# Side-chain substitutions in a minibinder for a dehydratase

The target is (3R)-hydroxymyristoyl-ACP dehydratase from Telmatospirillum sp.: MTAPPPVRAVSRPAPGSALVLLDLPADHPAFAGHFPGRPVLPGVLQTHWALALGDELLGTGCRAAGDFQVKFRRVIGPGAGLELHLHHDADRRSLTFEYRQDGETAAQGRVRLDGAAP

The starting design is a 90-residue minibinder: GPKPPEVIVLGPDLEFFFVSDEDEYNFVIRAKRPKGAEILQALRIVLDYVEMFNAGGDYEITVTITKRLIKDDDGDEVIEFKLHVRIEKV

Computed backbone of the complex, before any changes:
């Protein structure tokens, strides 16, 4: 899986929460072959990056996801200003995430954390 | 219309089923010893297919994955992932 792009900034607006600012240039490997003439960030990478950054920043330990649901509302294209909002609810054993681009929700999801590493 | 599941065997420990009904796609993955990378790769194949038709952004895509422990026809314990993909025009 393609690694997350370099993080431009992180803020922590609340306990268990992180806001991650990502820059996603058009030549990023995530767009290779997906799709010619119309770069679209793959939904699997959106999910993978949310899990990876949730573990790094919020300590979820979630390499092995349990049940989850993700809704992809808008295509994410190249550009600056991609926001990833993360929240870890330890009591519910869940990670929720939301990608925002251009002031709109592009994707959102919830993952149950089984706790086992890959 | 609804079709019986098609089984695709990806390896000795991994089976992939495809079921399509109207505007929904159901995929079933069964594995005796699933690895996270293999499950994500199966999810990638499904999403790349659906996303190719949605490159213009006219549709919302909802993916739900549920996981359960079952026994196969030989009585072996396997983990089943059911991937439900729903596509809705916006």
């Amino acid at each position: 899986m393609t690694a997350p792009p370099p993080v431009r900034a992180v803020s922590r607006p609340a306990p268990g929460s992180a806001l991650v600012l990502l820059d996603l240039p058009a030549d990023h490997p995530a767009f290779a072959g997906h799709f010619p003439g119309r770069p679209v960030l793959p939904g699997v990478l959106q999910t993978h990056w949310a899990l990876a950054l949730g573990d790094e920043l919020l300590g979820t330990g979630c390499r092995a996801a349990g049940d989850f649901q993700v809704k992809f509302r808008r295509v994410i294209g190249p550009g600056a200003g991609l926001e990833l909002h993360l929240h870890h609810d330890a009591d519910r054993r869940s990670l929720t995430f939301e990608y925002r681009q251009d002031g709109e929700t592009a994707a959102q999801g919830r993952v149950r954390l089984d706790g086992a590493a890959p | 219309g609804p079709k019986p599941p098609e089984v695709i065997v990806l390896g000795p420990d991994l089976e992939f089923f495809f079921v399509s009904d109207e505007d929904e796609y159901n995929f079933v993955i069964r594995a005796k010893r699933p690895k996270g990378a293999e499950i994500l790769q199966a999810l990638r194949i499904v999403l790349d297919y659906v996303e190719m038709f949605n490159a213009g952004g006219d549709y919302e895509i909802t993916v739900t994955i549920t996981k359960r422990l079952i026994k196969d026809d030989d009585g072996d314990e396997v983990i089943e992932f059911k991937l439900h993909v729903r596509i809705e025009k916006v």

The site on the target includes a strand from Gly66 to Phe72, helical Gly43 and Val44, and loop residues such as His34, Phe35, Arg38, Pro42 and Arg73 to Val75. The binder pairs its fourth strand with that target strand and rests its first helix alongside. All structures here are generated by a model, and their effects on binding are predicted rather than measured.

## 1. Leu43Ile, Met52Phe and Lys67Asn

Binder Leu43 and Met52 touch target Val44 and Phe35, respectively, while binder Lys67 forms a salt bridge with target Asp114 and a backbone hydrogen bond to target Asp67. What happens when all three change?

Predicted binding is weaker, so the starting design stays. Ile43 and Phe52 keep the same partners, and Asn67 adds a hydrogen bond to target Asp67. Losing the salt bridge may matter, as may losing the contact between binder Leu47 and target Phe72.

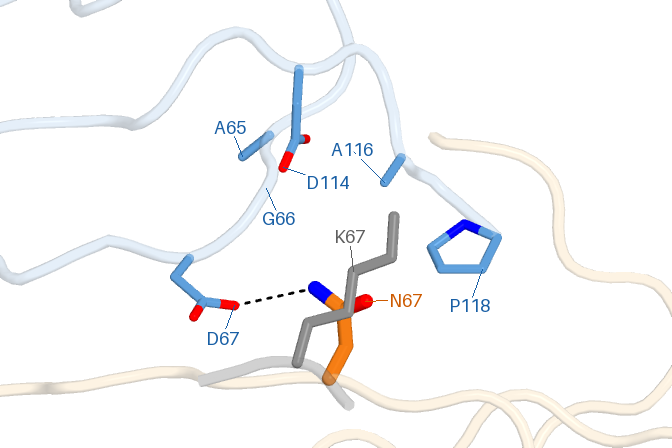
Lys67Asn near target Asp67 and Asp114, with the old side chain gray, the new one orange and target residues blue. Only one of the repeated predictions is pictured each time, with dashes for its possible hydrogen bonds; a bond that most other predictions lack is treated as absent in the text.

## 2. Glu51Asp, Asp58Lys, Ile65Phe and Thr66Lys

Helical Glu51 hydrogen-bonds to the target's His34 and Gly43 backbone. On the binder's strand, Ile65 touches target Phe68 and Thr66 touches target Asp67, while loop residue Asp58 has no lasting contact. How does this mutant rank?

It ranks higher and becomes the best design so far. The substituted residues keep their partners. Phe65 may offer target Phe68 more nonpolar surface, and Lys66 may complement the charge of target Asp67, but this mutant cannot separate their contributions.

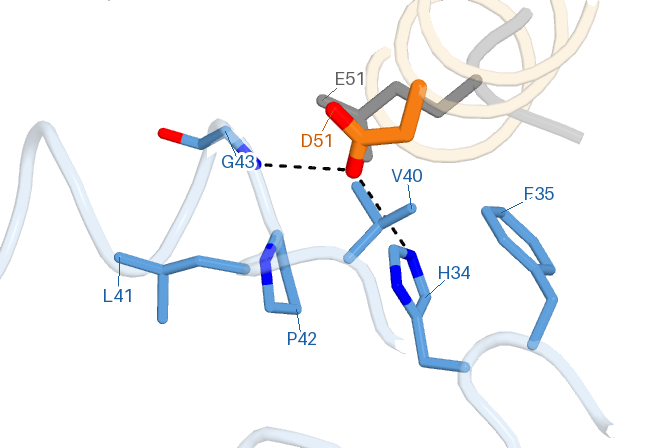
Glu51Asp beside target His34, Phe35, Pro42 and Gly43.

## 3. Leu47Ile and Ile61Val

Helical Leu47 rests against target Val44, and strand residue Ile61 pairs its backbone with target Phe72. What do these conservative substitutions do?

They are predicted to destabilize the complex and are dropped. Ile47 adds a contact with target Gly43 and Val61 keeps the backbone pairing, so the contacts do not explain the decline.

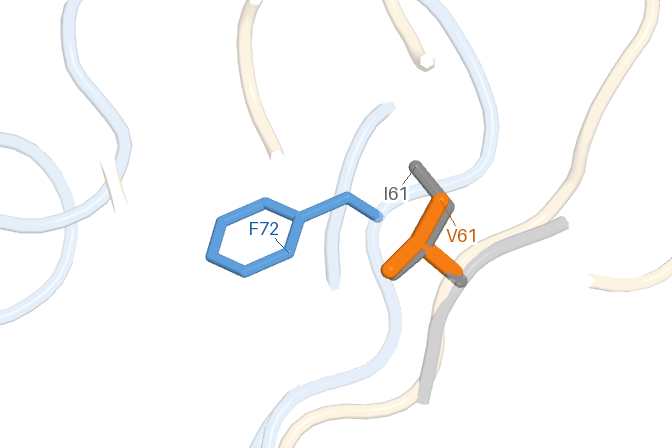
Ile61Val beside target Phe72.

## 4. Leu40Ile, Asp51Arg, Glu60Gln and Lys67Tyr

Binder Leu40 grazes target Met1, Asp51 bonds to target His34 and Gly43, Glu60 forms a salt bridge with target Arg73, and Lys67 bonds through its backbone to target Asp67. What follows from replacing all four?

The mutant ranks far lower and is discarded. The model cannot place it reliably, so its contacts are unknown. A long, positive arginine may fit poorly where aspartate sat, and neutral glutamine cannot form a salt bridge, but neither cause is isolated.

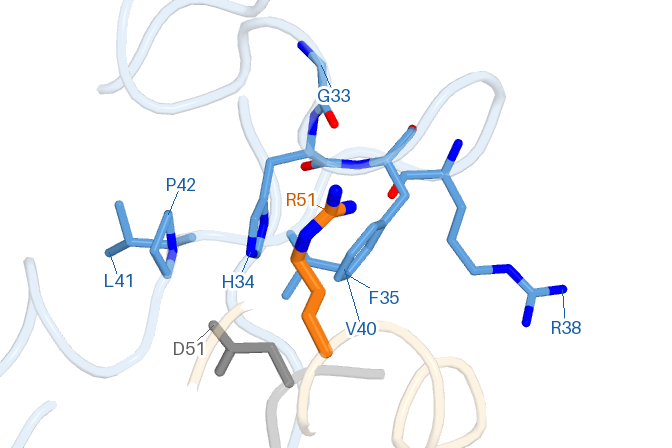
Asp51Arg, overlaid on the earlier design's pose, near target His34, Phe35 and Arg38.

## 5. Ile61Phe

Binder Ile61 meets target Phe72 through backbone hydrogen bonding. Does an aromatic side chain here make a difference?

Predicted binding is essentially unchanged, and Ile61 stays. Phe61 keeps the pairing but finds no new partner, although binder Asn54 now touches target Val75. The position appears to contribute mainly through its backbone.

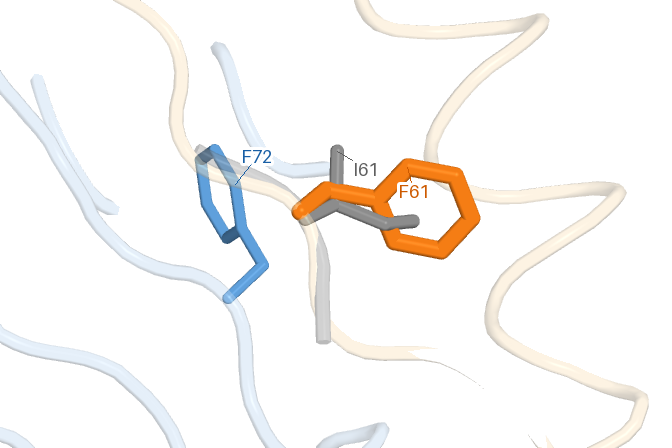
Ile61Phe next to target Phe72.

## 6. Asp51Gln, Ile61Val and Lys67Pro

Binder Asp51 hydrogen-bonds to target His34 and Gly43, while the backbones of Ile61 and Lys67 bond to target Phe72 and Asp67. How does this combination fare?

Predicted binding is weaker, and the mutant is set aside. Gln51 keeps the bond to target Gly43 and gains one to the Leu41 backbone, but loses His34. Pro67 touches target Gly66 and gives up the backbone bond, consistent with proline's lack of an amide hydrogen. Either loss could contribute, as could Val61.

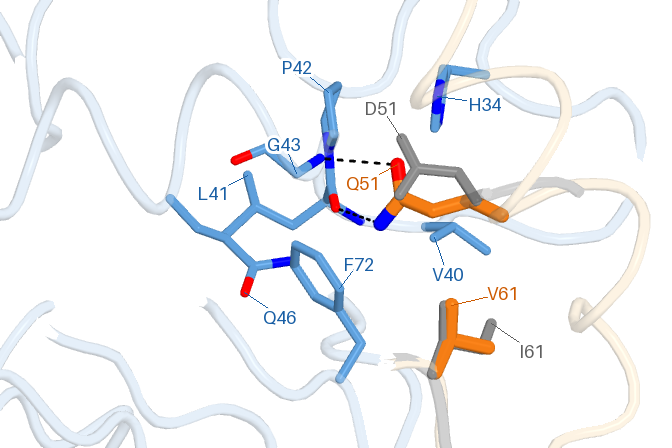
Asp51Gln and Ile61Val with target His34, Leu41, Gly43 and Phe72.

## 7. Phe65Ile

Binder Phe65 lies against target Phe68 and pairs with its backbone. What if the original isoleucine returns?

The reversion ranks lower, so Phe65 stays. Ile65 keeps both kinds of contact, suggesting that the broader aromatic ring simply covers target Phe68 better. Phe65 therefore probably supplied some of the gain in mutant 2.

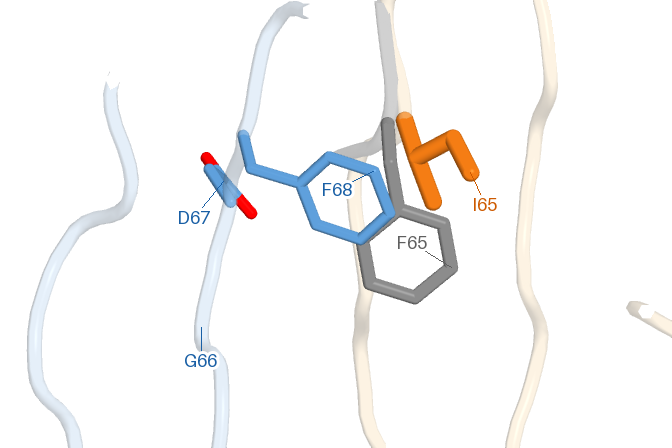
Phe65Ile beside target Gly66, Asp67 and Phe68.

## 8. Phe81Tyr

Phe81, in the binder's fifth strand, has no persistent contact with the target. What does adding a hydroxyl do?

It is predicted to stabilize the complex, and Tyr81 is carried forward. Both Tyr81 and binder Ile39 now touch Pro118, the target's last residue. The slightly longer side chain may help extend the interface to this tail.

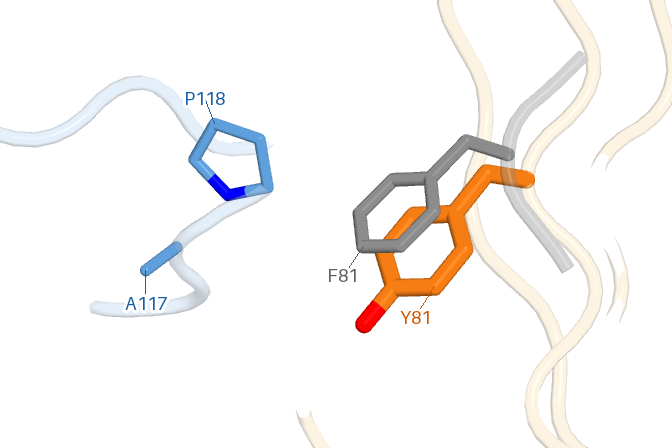
Phe81Tyr near target Ala117 and Pro118.

## 9. Met52Gln and Val85Ile

Helical Met52 touches target Phe35, while Val85, in the fifth strand, has no regular target partner. How does substituting both affect the ranking?

The ranking holds about level, and neither is kept. Gln52 still touches target Phe35, now joined by binder Ala55, and Ile85 makes no steady contact. Position 52 seems to tolerate a polar side chain of similar length.

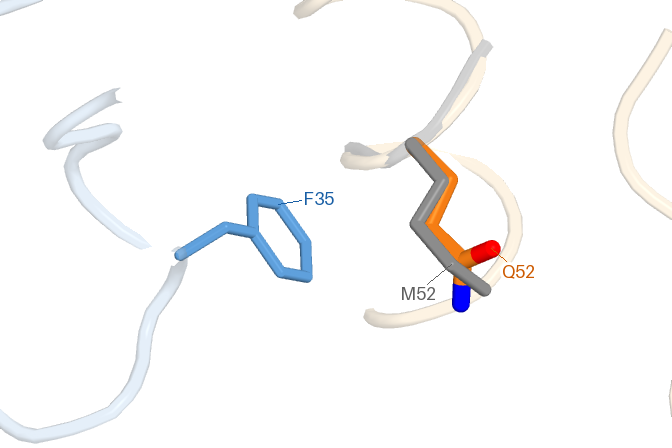
Met52Gln beside target Phe35.

## 10. Gly36Lys, Asn54Leu and Ile79Leu

In the binder's helix, Gly36 brushes target Pro118 and Asn54 touches target Val75. Ile79, in the fifth strand, has no stable contact. What do these substitutions bring?

Predicted binding is stronger, making this the best design so far. Leu54 spreads across target Phe72, Arg73, Arg74 and Val75, and binder Leu43 reaches target Phe68, although Ile39 leaves target Pro118. Lys36 and Leu79 make no lasting contact, so nonpolar packing by Leu54 is a plausible, though not isolated, cause.

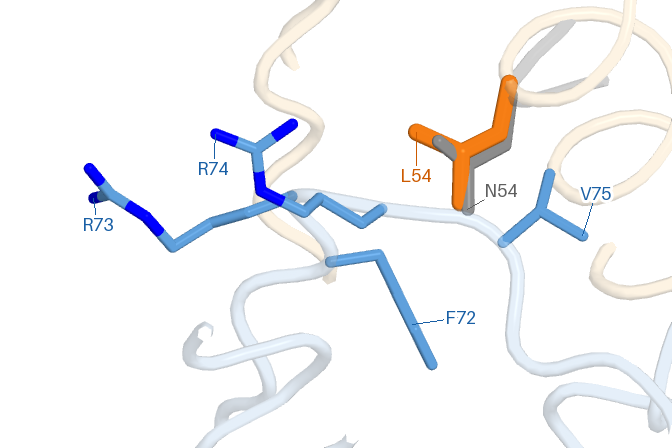
Asn54Leu with target Phe72, Arg73, Arg74 and Val75.

## 11. Leu40Ala, Arg44Tyr and Leu79Arg

Binder Leu40 touches target Met1, Arg44 lies against target Val44, and Leu79 has no steady partner. How does the complex respond to replacing them?

Predicted binding hardly moves, and the best design so far stands. Ala40 loses target Met1, Tyr44 keeps target Val44, and Arg79 only skims target Pro118. These positions may be permissive, or their effects may cancel.

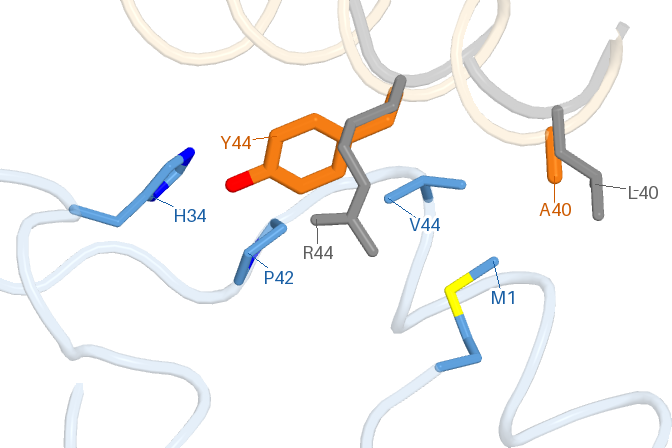
Arg44Tyr and Leu40Ala near target Met1, His34, Pro42 and Val44.

## 12. Asp48Ser, Leu54Glu, Glu60Asn and Leu79Ala

Binder Asp48 hydrogen-bonds to target His34, Leu54 covers target Phe72 to Val75, and Glu60 forms salt bridges with target Lys71 and Arg73. Leu79 has no steady contact. Where does this mutant rank?

It ranks far lower and is dropped. Ser48 loses the hydrogen bond, Glu54 retains only target Phe72, and Asn60 loses the salt bridges, while Ala79 still has no partner. Binder Leu43, Arg44 and Leu47 also shed contacts. The combined loss of polar bonds and nonpolar packing probably explains the fall.

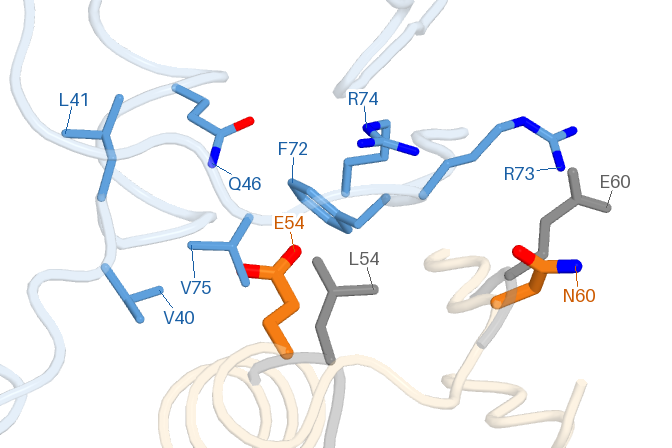
Leu54Glu and Glu60Asn near target Phe72, Arg73, Arg74 and Val75.

## 13. Leu47Ile, Ala55Leu, Gly56Ser and Phe65Tyr

Binder Leu47 touches target Val44 and Phe72, Ala55 bonds through its backbone to target Arg38, and Phe65 lies against target Phe68. Gly56 has no lasting contact. What is the net effect?

The mutant ranks about the same and is not adopted. Leu55 reaches target Phe35, Arg38, Val40 and Val75, Tyr65 adds target Gly66, and Ser56 finds no partner. However, Ile47 trades target Phe72 for Gly43, and binder Leu43 leaves target Phe68. Gains and losses may balance.

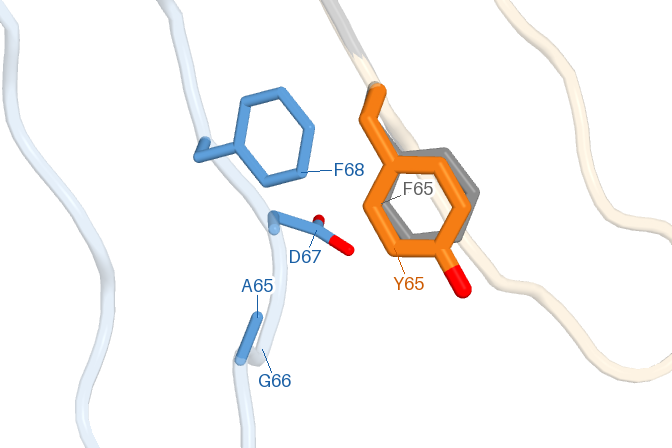
Phe65Tyr beside target Gly66, Asp67 and Phe68.

## 14. Gly1Met

The binder's first residue, Gly1, has no steady target contact. Does methionine change anything?

Predicted binding stays about the same, and Gly1 remains. The methionine also finds no partner, probably because this terminus lies away from the site.

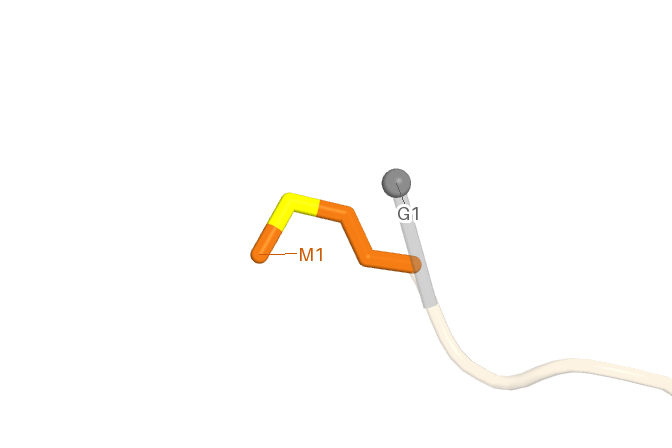
Gly1Met, with no target residue close enough to draw.

## 15. Leu47Ile and Ala55Leu

Binder Leu47 touches target Val44 and Phe72, and the Ala55 backbone bonds to target Arg38. How do these two substitutions fare without the rest of mutant 13?

Again the ranking barely changes, and neither is kept. Leu55 makes the same new contacts, but Ile47 loses target Phe72, and binder Leu54 loses target Arg74 and Val75. These losses may offset the added packing.

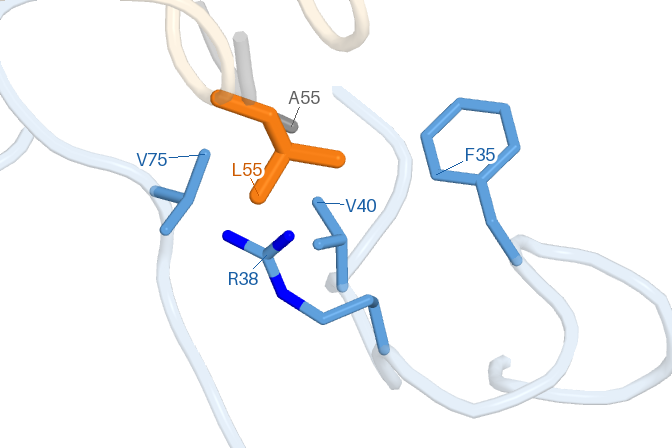
Ala55Leu among target Phe35, Arg38, Val40 and Val75.

## 16. Leu10Ser and Ala55Leu

Leu10, in the binder's first strand, has no persistent target contact, while Ala55 has its backbone bond to target Arg38. What happens with this pair?

It is predicted to stabilize the complex, and both substitutions are kept. Leu55 nestles among target Phe35, Arg38, Val40 and Val75, while the retained Leu47 holds target Phe72 and gains Gly43. Comparison with mutant 15 suggests that Leu55 helps when Leu47 is preserved, although an indirect effect of Ser10, which has no steady contact, cannot be excluded.

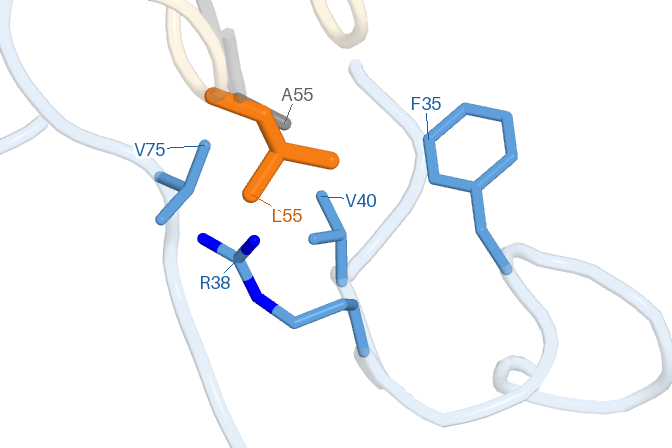
Ala55Leu with target Phe35, Arg38, Val40 and Val75.

## The final design

Mutant 16 is the best overall and ranks far higher than the start, with a confidently predicted interface. It carries Leu10Ser, Gly36Lys, Glu51Asp, Asn54Leu, Ala55Leu, Asp58Lys, Ile65Phe, Thr66Lys, Ile79Leu and Phe81Tyr.

Its sequence is: GPKPPEVIVSGPDLEFFFVSDEDEYNFVIRAKRPKKAEILQALRIVLDYVDMFLLGGKYEITVTFKKRLIKDDDGDEVLEYKLHVRIEKV

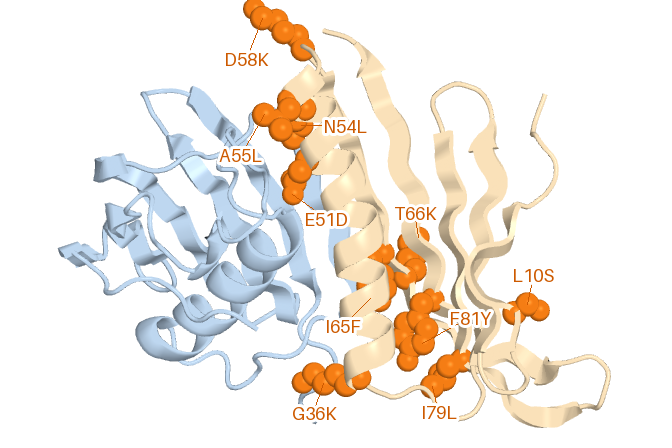
The final complex, with the target pale blue, the binder pale orange and side chains that differ from the start as orange spheres.

## What this target wants

The predictions favor a binder strand whose backbone at positions 61, 63 and 65 pairs with target Phe72, Val70 and Phe68. Along it, they favor an aromatic residue at 65 and glutamate at 60, facing target Lys71 and Arg73. Single substitutions support both Phe65 and the more peripheral Tyr81.

On the binder's helix, the predictions favor leucines at 47, 54 and 55 to cover nonpolar surface around target Val44, Phe72, Phe35 and Val75, and an acidic residue at 51 to hydrogen-bond with target His34 and Gly43.

They argue against removing the acids at 48, 51 and 60, placing a charge at 54, shortening Ile61 to valine or putting proline at 67, although each of these was tried only alongside other substitutions.